# Fitting a nanobody to a bacterial ester cyclase

How do you cover a greasy surface without stranding the polar groups scattered through it? That is the problem at this site on a bacterial ester cyclase, where methionines and other nonpolar residues lie among charged side chains and stretches of loop backbone. Burying nonpolar surface generally pays, but a polar group that loses its water needs another partner.

Target sequence: MTNSEVSDQILKDFNSANWDGWKSAIADNAKMEDMATGQVAEGADACLAYAQQWKSMYPDMIGTLNNRIESGNTLVEECTWVGTNTGEIPMPDGSKIPATGKSVTVNNVLIFTFENGKMTSFKNYLDMMSMMGQLGLAG

Starting nanobody (VHH): QLQLVESGGGLVQAGGSMRLSCAASGTFPIFFMGWHRQAPGKQRELVAKIYGGGTSYDDSVKGRFTISRDNTKNTVYLQMNSLKVEDTAVYYCAALTLRPYLYLYWGQGTQVTVSS

A model of the two together, with the target as the first chain:
């Protein structure tokens, strides 16, 4: 499978919550970085937990690929994500906000690096200002 | 830079009232503001917070404490009524902002002492 085909499968598996399939595309030592929250996940189990955290907040969340740029072993992907916040939202102060019931449509840029047909790194540049505004949490 | 300036603490008798203030200054968006407290020998705990979608309170202060926001923005108040000796703590103002990712700013704290 090409890196683009592996990335397509990662998105499909996230959208369907197929976590066994999702994790099979992730290198054992993979690293994921959330560039909006500063969260870092090291290792395949932590990367899986990061992906599952989004589905816990937005069980119906679906991502759509809008554009892909490939250079060597690196993919840059522009995506749109749609979901309804029906799960609790963990906050940096250690508290949780009850589900807002609000639907969001947010864009991000994902930067992937691949080795031997598996993802080894992932950076998520999410439009957090837009997300917080749509959730009714921006002041 | 975001700066938080707290005021209003001091000594009060049990059953009394006190109002804390926190003014935020800076150019960054503020997603929420709130109050935490830390009693001697205990961990810092959330007391109350206010955000665009509502308010949240710790169970121990519900019905006694009220968080509110000045309509001119970036100033929050904590009205503390029916104070108990157990409310004695350093009270910290907190603000959640984006720089370049989510970041929680803290004030210096103000002592509230409730005497019997």
């Amino acid at each position: 499978m090409t890196n683009s085909e592996v990335s397509d499968q990662i998105l499909k598996d996230f959208n369907s919550a197929n976590w066994d399939g999702w994790k099979s595309a992730i290198a054992d030592n993979a690293k994921m970085e959330d560039m909006a929250t500063g969260q870092v996940a090291e290792g395949a189990d932590a990367c899986l937990a990061y992906a599952q955290q989004w589905k816990s907040m937005y069980p119906d969340m679906i991502g759509t690929l809008n554009n892909r740029i490939e250079s060597g072993n690196t993919l840059v992907e522009e995506c749109t994500w749609v979901g309804t916040n029906t799960g609790e939202i963990p906050m940096p102060d250690g508290s949780k906000i009850p589900a807002t019931g609000k639907s969001v449509t947010v864009n991000n840029v994902l930067i992937f690096t691949f080795e031997n047909g598996k993802m080894t790194s992932f950076k998520n540049y999410l439009d957090m200002m837009s997300m917080m505004g749509q959730l009714g949490l921006a002041g | 830079q975001l700066q938080l300036v707290e005021s209003g603490g001091g000594l009060v008798q049990a059953g009394g009232s006190m109002r804390l203030s926190c003014a935020a200054s800076g150019t960054f968006p503020i997603f929420f503001m709130g109050w935490h407290r830390q009693a001697p020998g205990k961990q810092r705990e959330l007391v109350a917070k206010i955000y665009g979608g509502g308010t949240s309170y710790d169970d121990s202060v519900k019905g006694r404490f009220t968080i509110s926001r000045d309509n001119t923005k970036n100033t929050v108040y904590l009205q503390m009524n029916s104070l108990k000796v157990e409310d004695t703590a350093v009270y910290y103002c907190a603000a959640l902002t984006l720089r370049p990712y989510l970041y929680l700013y803290w004030g210096q704290g103000t002592q509230v002492t409730v005497s019997s």

Every structure and binding outcome here comes from computation, with no experimental measurement behind it. Residues are numbered sequentially along each chain, without an antibody numbering scheme. Each design is made from the best design so far, initially the starting nanobody, which cannot be placed reliably on the target.

## Design 1: Y51A+Y101T

Binder Y51 in CDR2 becomes alanine, and Y101 in CDR3 becomes threonine. Neither tyrosine has assignable contacts yet. With these mutations, the complex is predicted to be less stable, so the starting design stays. The variant's placement is also uncertain, leaving no contacts to explain the result.

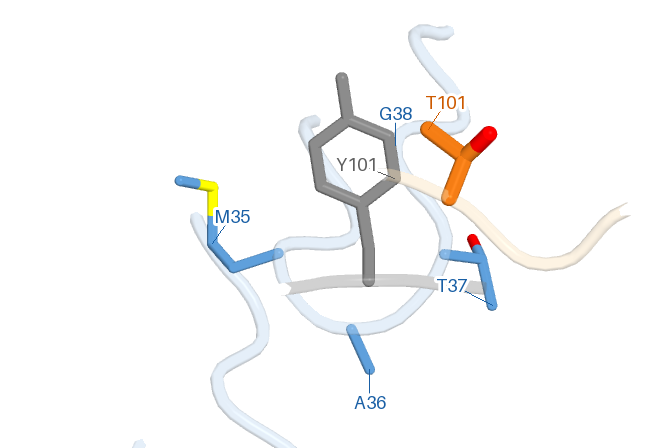
Y101T is shown with target M35, A36, T37 and G38, with the old side chain gray, the new one orange and target residues blue. Here and below, any dashes link polar atoms that lie close in one sampled model; the discussion ignores those that don't recur across predictions.

## Design 2: Y101W

Binder Y101, still without known partners, becomes the larger aromatic tryptophan. On evaluation, this binder is predicted to bind more weakly than the starting design and is dropped. No dependable binding geometry emerges, so the reason stays open.

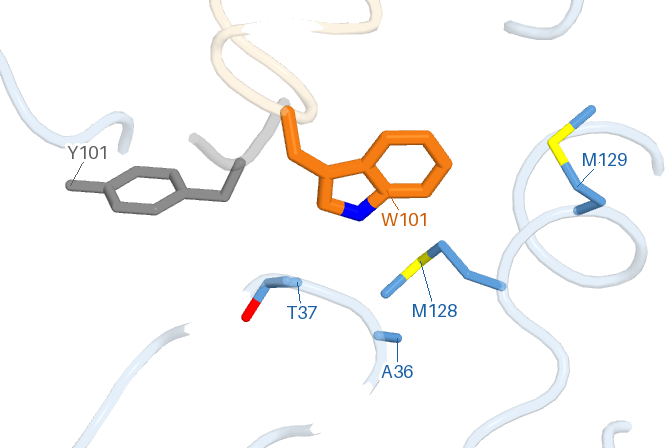
Y101W is shown with target A36, T37, M128 and M129, with the old binder laid onto the new pose.

## Design 3: Y101R+L104M

In CDR3, binder Y101 becomes arginine and L104 becomes methionine, neither having defined contacts beforehand. The change seems to help predicted binding, and both mutations are carried forward.

The nanobody now has a credible placement, with its R101 against target A36, T37 and G38 and its M104 against target D93. Both new side chains are flexible and may adapt to these loops better than a ring or a branched chain. Because they arrive together, neither can take the credit alone.

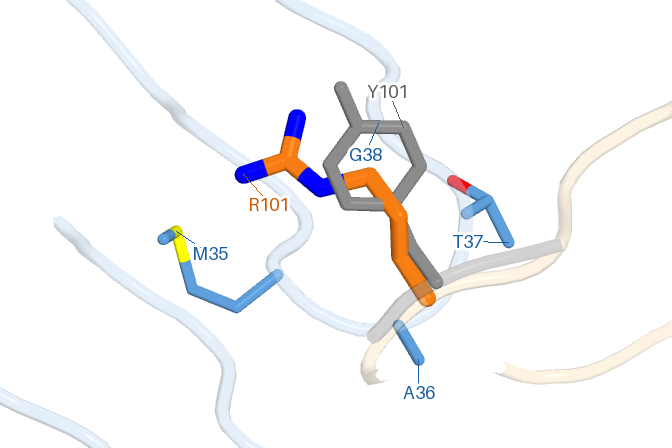
Y101R is shown with target M35, A36, T37 and G38.

## Design 4: F32K

Binder F32 in CDR1, which rests on target M91, becomes lysine. By the model's reckoning, this variant is a far weaker binder than the best design so far, design 3. It can no longer be placed with confidence. A likely reason is the cost of bringing a charged amine against a methionine, which offers little to replace the surrounding water.

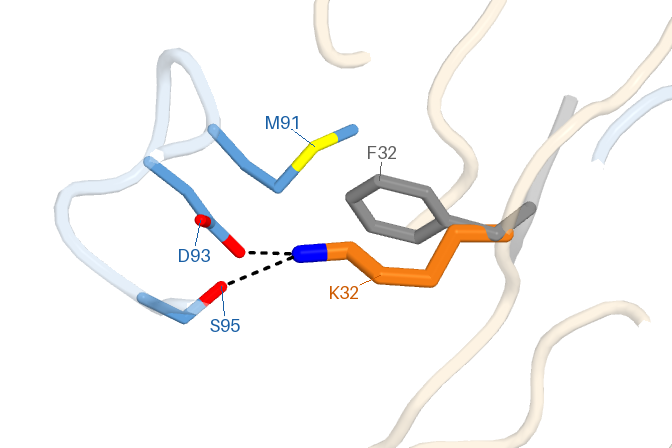
F32K is shown with target M91, D93 and S95.

## Design 5: F31H+F32H

Histidines replace two CDR1 phenylalanines: F31, which contacts target M129, M132 and A138, and F32, which contacts target M91. If the binder acquires both, the complex is expected to be much less stable, and the pair is discarded.

The binding geometry becomes uncertain. Histidine keeps a flat ring but adds polar nitrogens, which probably suit this nonpolar surface poorly. The loss cannot be divided between the two positions.

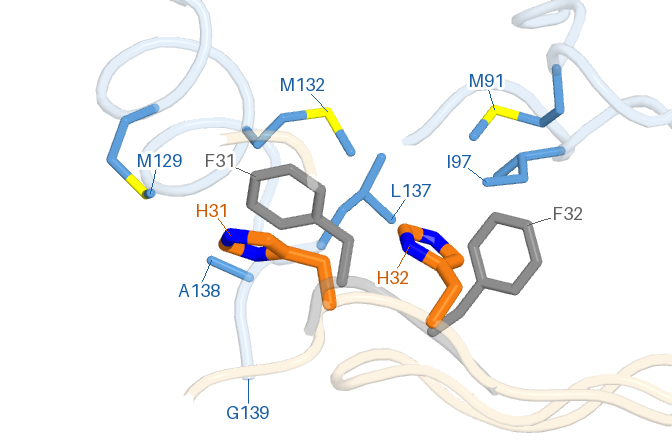
F31H+F32H is shown with target M91, I97, M129, M132, L137, A138 and G139, with the variant laid onto the earlier design's pose.

## Design 6: Y51I+R101S

Binder Y51, lying against target I97 and L137, becomes isoleucine, while binder R101, along target A36, T37 and G38, becomes serine. Once evaluated, this design shows far weaker predicted binding than design 3, which stays.

No reliable contacts remain to inspect. Isoleucine is nonpolar but may lack the reach of the tyrosine ring, and serine is much shorter than arginine. Either or both could be responsible.

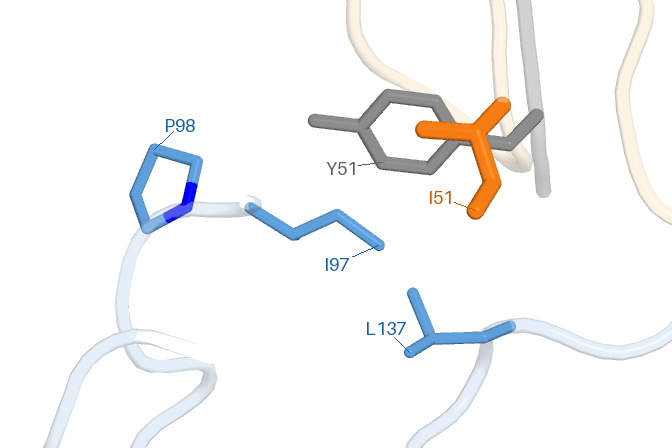
Y51I is shown with target I97, P98 and L137.

## Design 7: I30V

Binder I30 in CDR1, which only grazes target G139, is shortened to valine. The mutation seems to do essentially nothing to predicted binding and is not kept. V30 brushes the same glycine, suggesting that the missing carbon was contributing little to the interface.

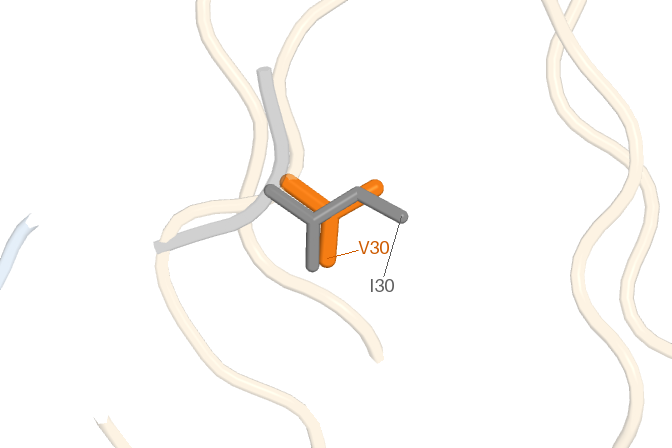
I30V is shown with no target residue close enough to be drawn.

## Design 8: F32M+Y51N

Methionine replaces binder F32 at target M91, and asparagine replaces binder Y51 at target I97 and L137. The model rates this variant a weaker binder than the best design so far, so neither mutation is retained.

Its position on the target is unresolved. Methionine preserves nonpolar character, whereas asparagine offers a short polar amide to aliphatic partners. That makes Y51N a plausible suspect, though this pairing cannot establish it.

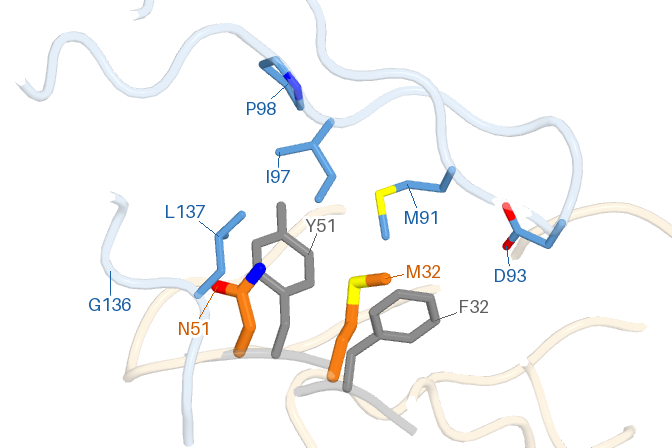
F32M+Y51N is shown with target M91, D93, I97, P98, G136 and L137.

## Design 9: P29V+R101A

Binder P29 in CDR1, which contacts target M129, becomes valine. Binder R101, beside target A36, T37 and G38, becomes alanine. Assuming both mutations, the complex is predicted to be about as stable as before, and design 3 stays.

V29 still meets target M129, and A101 keeps target A36 and T37 while losing G38. Binder I30 gains a backbone-to-backbone hydrogen bond with target G139. Arginine's charge therefore looks dispensable, although changes in CDR1 could be masking a cost.

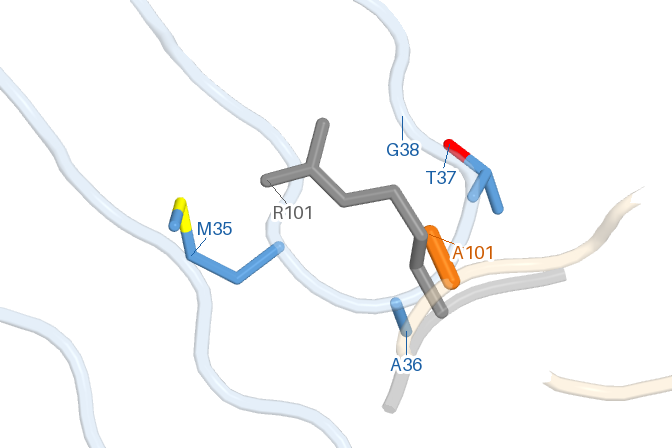
R101A is shown with target M35, A36, T37 and G38.

## Design 10: P29F

Binder P29, on target M129, now becomes phenylalanine. Evaluation predicts that this binder holds about as strongly as the best design so far, so proline remains.

The ring reaches target A138 as well as M129, and binder K49 gains a salt bridge with target D93. The added contacts do not explain the unchanged result, but position 29 appears to accept quite different nonpolar shapes.

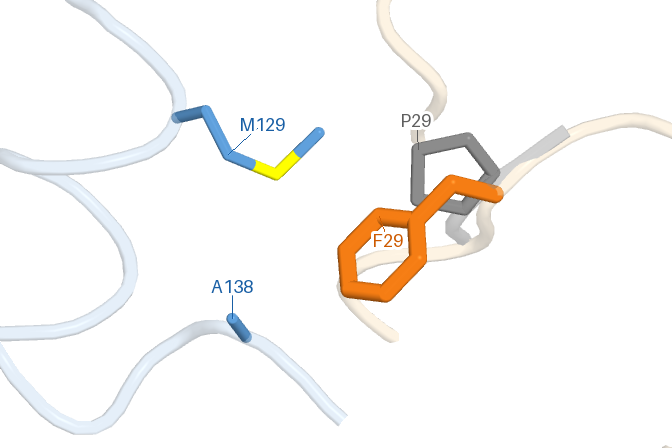
P29F is shown with target M129 and A138.

## Design 11: R101W

Tryptophan replaces binder R101 where it runs along target A36, T37 and G38. This change seems to hurt predicted binding badly and is rejected.

The nanobody loses its well-defined placement. Since alanine is tolerated here alongside P29V, rigid bulk is a likelier cause than lost charge. That would also fit the poor showing of tryptophan in design 2.

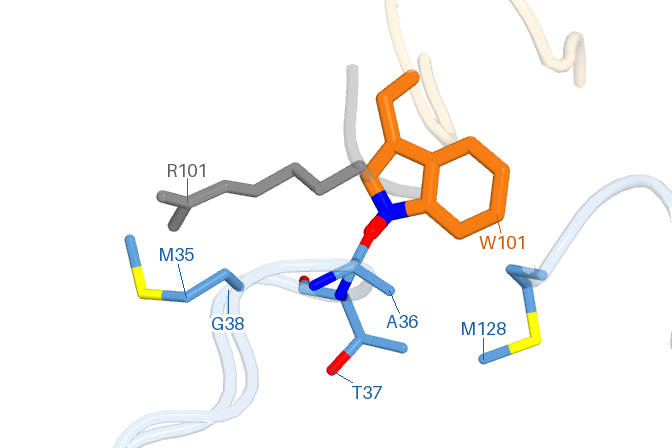
R101W is shown with target M35, A36, T37, G38 and M128.

## Design 12: L102Q

Binder L102 in CDR3 becomes glutamine. The leucine nestles against target T37, P92 and M128, and its backbone hydrogen bonds to that of target A36. As modelled, the variant is a weaker binder than design 3 and is set aside.

Its contacts cannot be assigned reliably. Glutamine has the same backbone groups available, so the likely trouble is its polar side chain in largely nonpolar surroundings. Leucine's packing may also help hold the backbone bond in position.

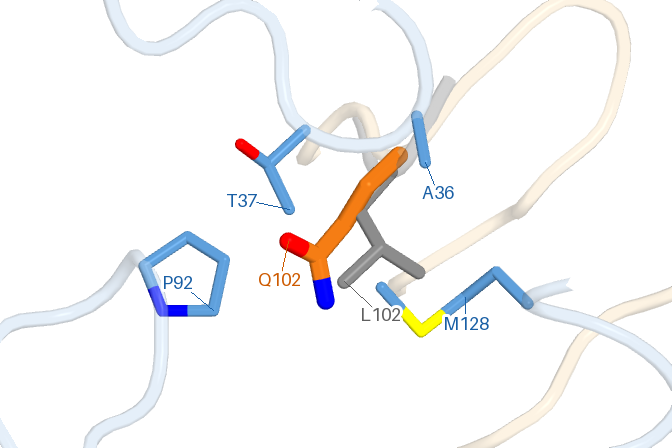
L102Q is shown with target A36, T37, P92 and M128.

## Design 13: F31N

Binder F31, covering target M129, M132 and A138, becomes asparagine. With this mutation the complex is expected to be less stable, so phenylalanine stays.

No trustworthy placement is found. Methionines make good partners for aromatic rings, and a small amide probably cannot replace that broad nonpolar contact. Unlike design 5, this result isolates position 31.

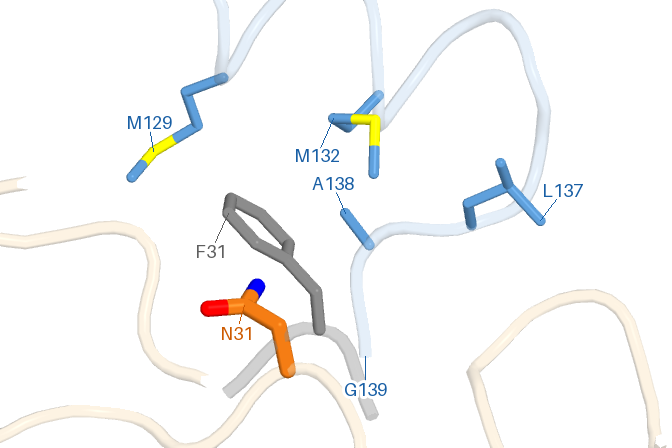
F31N is shown with target M129, M132, L137, A138 and G139.

## Design 14: P100G

Binder P100 in CDR3, in only glancing contact with target M35, becomes glycine. On evaluation, this binder is predicted to bind more strongly than design 3, and it becomes the best design so far.

G100 also just skims target M35, so direct contacts do not explain the gain. Removing proline's backbone constraint may let neighboring binder residues R101 and L102 settle more comfortably.

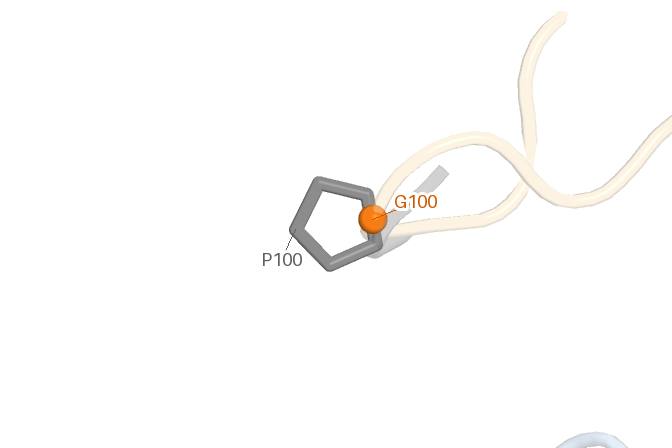
P100G is shown with no target residue near enough to be drawn.

## Design 15: F32V

Binder F32, against target M91, becomes the smaller, branched valine. The mutation appears to help in the prediction and is carried forward.

V32 still contacts target M91, and binder K49 and L96 now reach that methionine too, while binder L102 loses contact with target P92. Valine plausibly makes room for its neighbors while keeping the spot nonpolar, which lysine and histidine would not do.

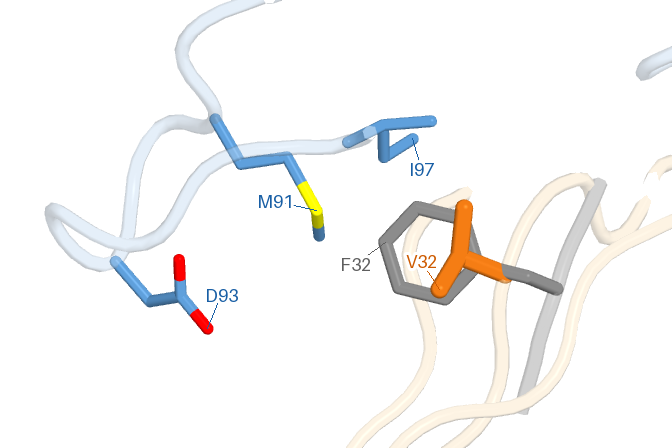
F32V is shown with target M91, D93 and I97.

## Design 16: Y51H+L96I

Binder Y51, on target I97 and L137, becomes histidine. Binder L96 in CDR3, on target M91 and P92, becomes isoleucine. By the model's estimate, this variant is a far weaker binder than design 15, which stays.

The complex has no dependable geometry. Both swaps look conservative, but histidine is a smaller, more polar ring, and isoleucine moves the branch closer to the backbone. Either might spoil a close fit.

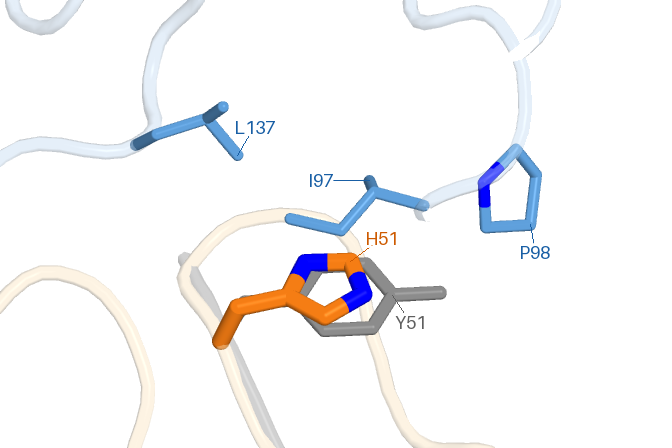
Y51H is shown with target I97, P98 and L137.

## Design 17: S56D+T97A

Binder S56 in CDR2, which lightly brushes target P98, becomes aspartate. Binder T97 in CDR3, with no consistent target contact, becomes alanine. Given both mutations, the complex is predicted to be more stable than with design 15, and both are kept.

D56 sits at the fringe of target K96, I97 and P98, while A97 still has no steady partner. Elsewhere, binder N71 and R101 gain hydrogen bonds to the backbone of target G139 and T37, respectively. The aspartate might be attracted to target K96, although no salt bridge appears, or alanine might adjust CDR3. Their contributions cannot be separated.

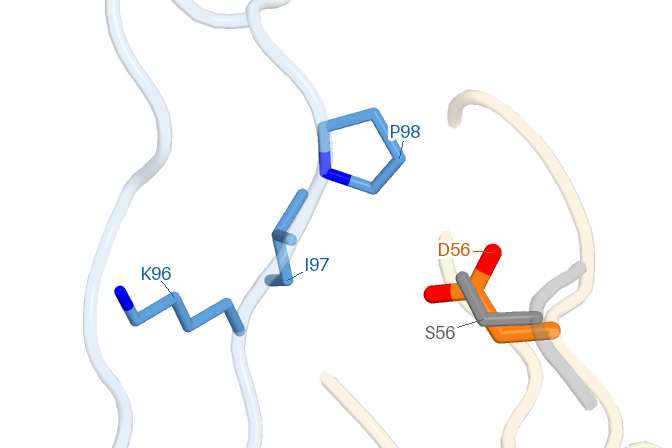
S56D is shown with target K96, I97 and P98.

## The overall best: F32V+S56D+T97A+P100G+Y101R+L104M

Design 17 is the overall best, with a confidently modelled interface and far better predicted binding than the start.

Final sequence: QLQLVESGGGLVQAGGSMRLSCAASGTFPIFVMGWHRQAPGKQRELVAKIYGGGTDYDDSVKGRFTISRDNTKNTVYLQMNSLKVEDTAVYYCAALALRGRLYMYWGQGTQVTVSS

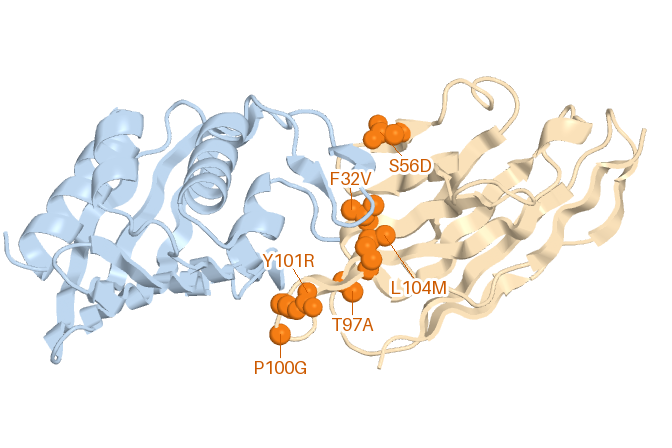
The whole final complex is shown with the target pale blue, the binder pale orange and side chains that differ from the start as orange spheres.

## What this target wants from a binder

The predictions favor a fitted nonpolar core around the target's methionines. Binder F31 covers target M129, M132, L137 and A138, supported by binder P29 and L98 at M129. Binder L102 meets target M128 and pairs its backbone with target A36. Binder V32, L96 and M104 surround target M91, with valine preferred over phenylalanine at 32. Binder Y51 covers target I97 and L137 and looks worth keeping, though it is only ever replaced alongside another mutation.

Polar contacts complete the modelled interface. Binder H36 hydrogen bonds to target D93, binder K49 to target S95 and the K96 backbone, and binder N71 and R101 to target loop backbone. The predictions also favor glycine over proline at binder position 100, and D56 together with A97, while positions 29 and 30 tolerate the nonpolar alternatives tried.

On the binder, they argue against polar replacements at 31 and 102, lysine at 32 and tryptophan at 101. The favored pattern is nonpolar side chains sized to fit the methionine patches, with flexible or small residues beside the target's A36 to G38 stretch.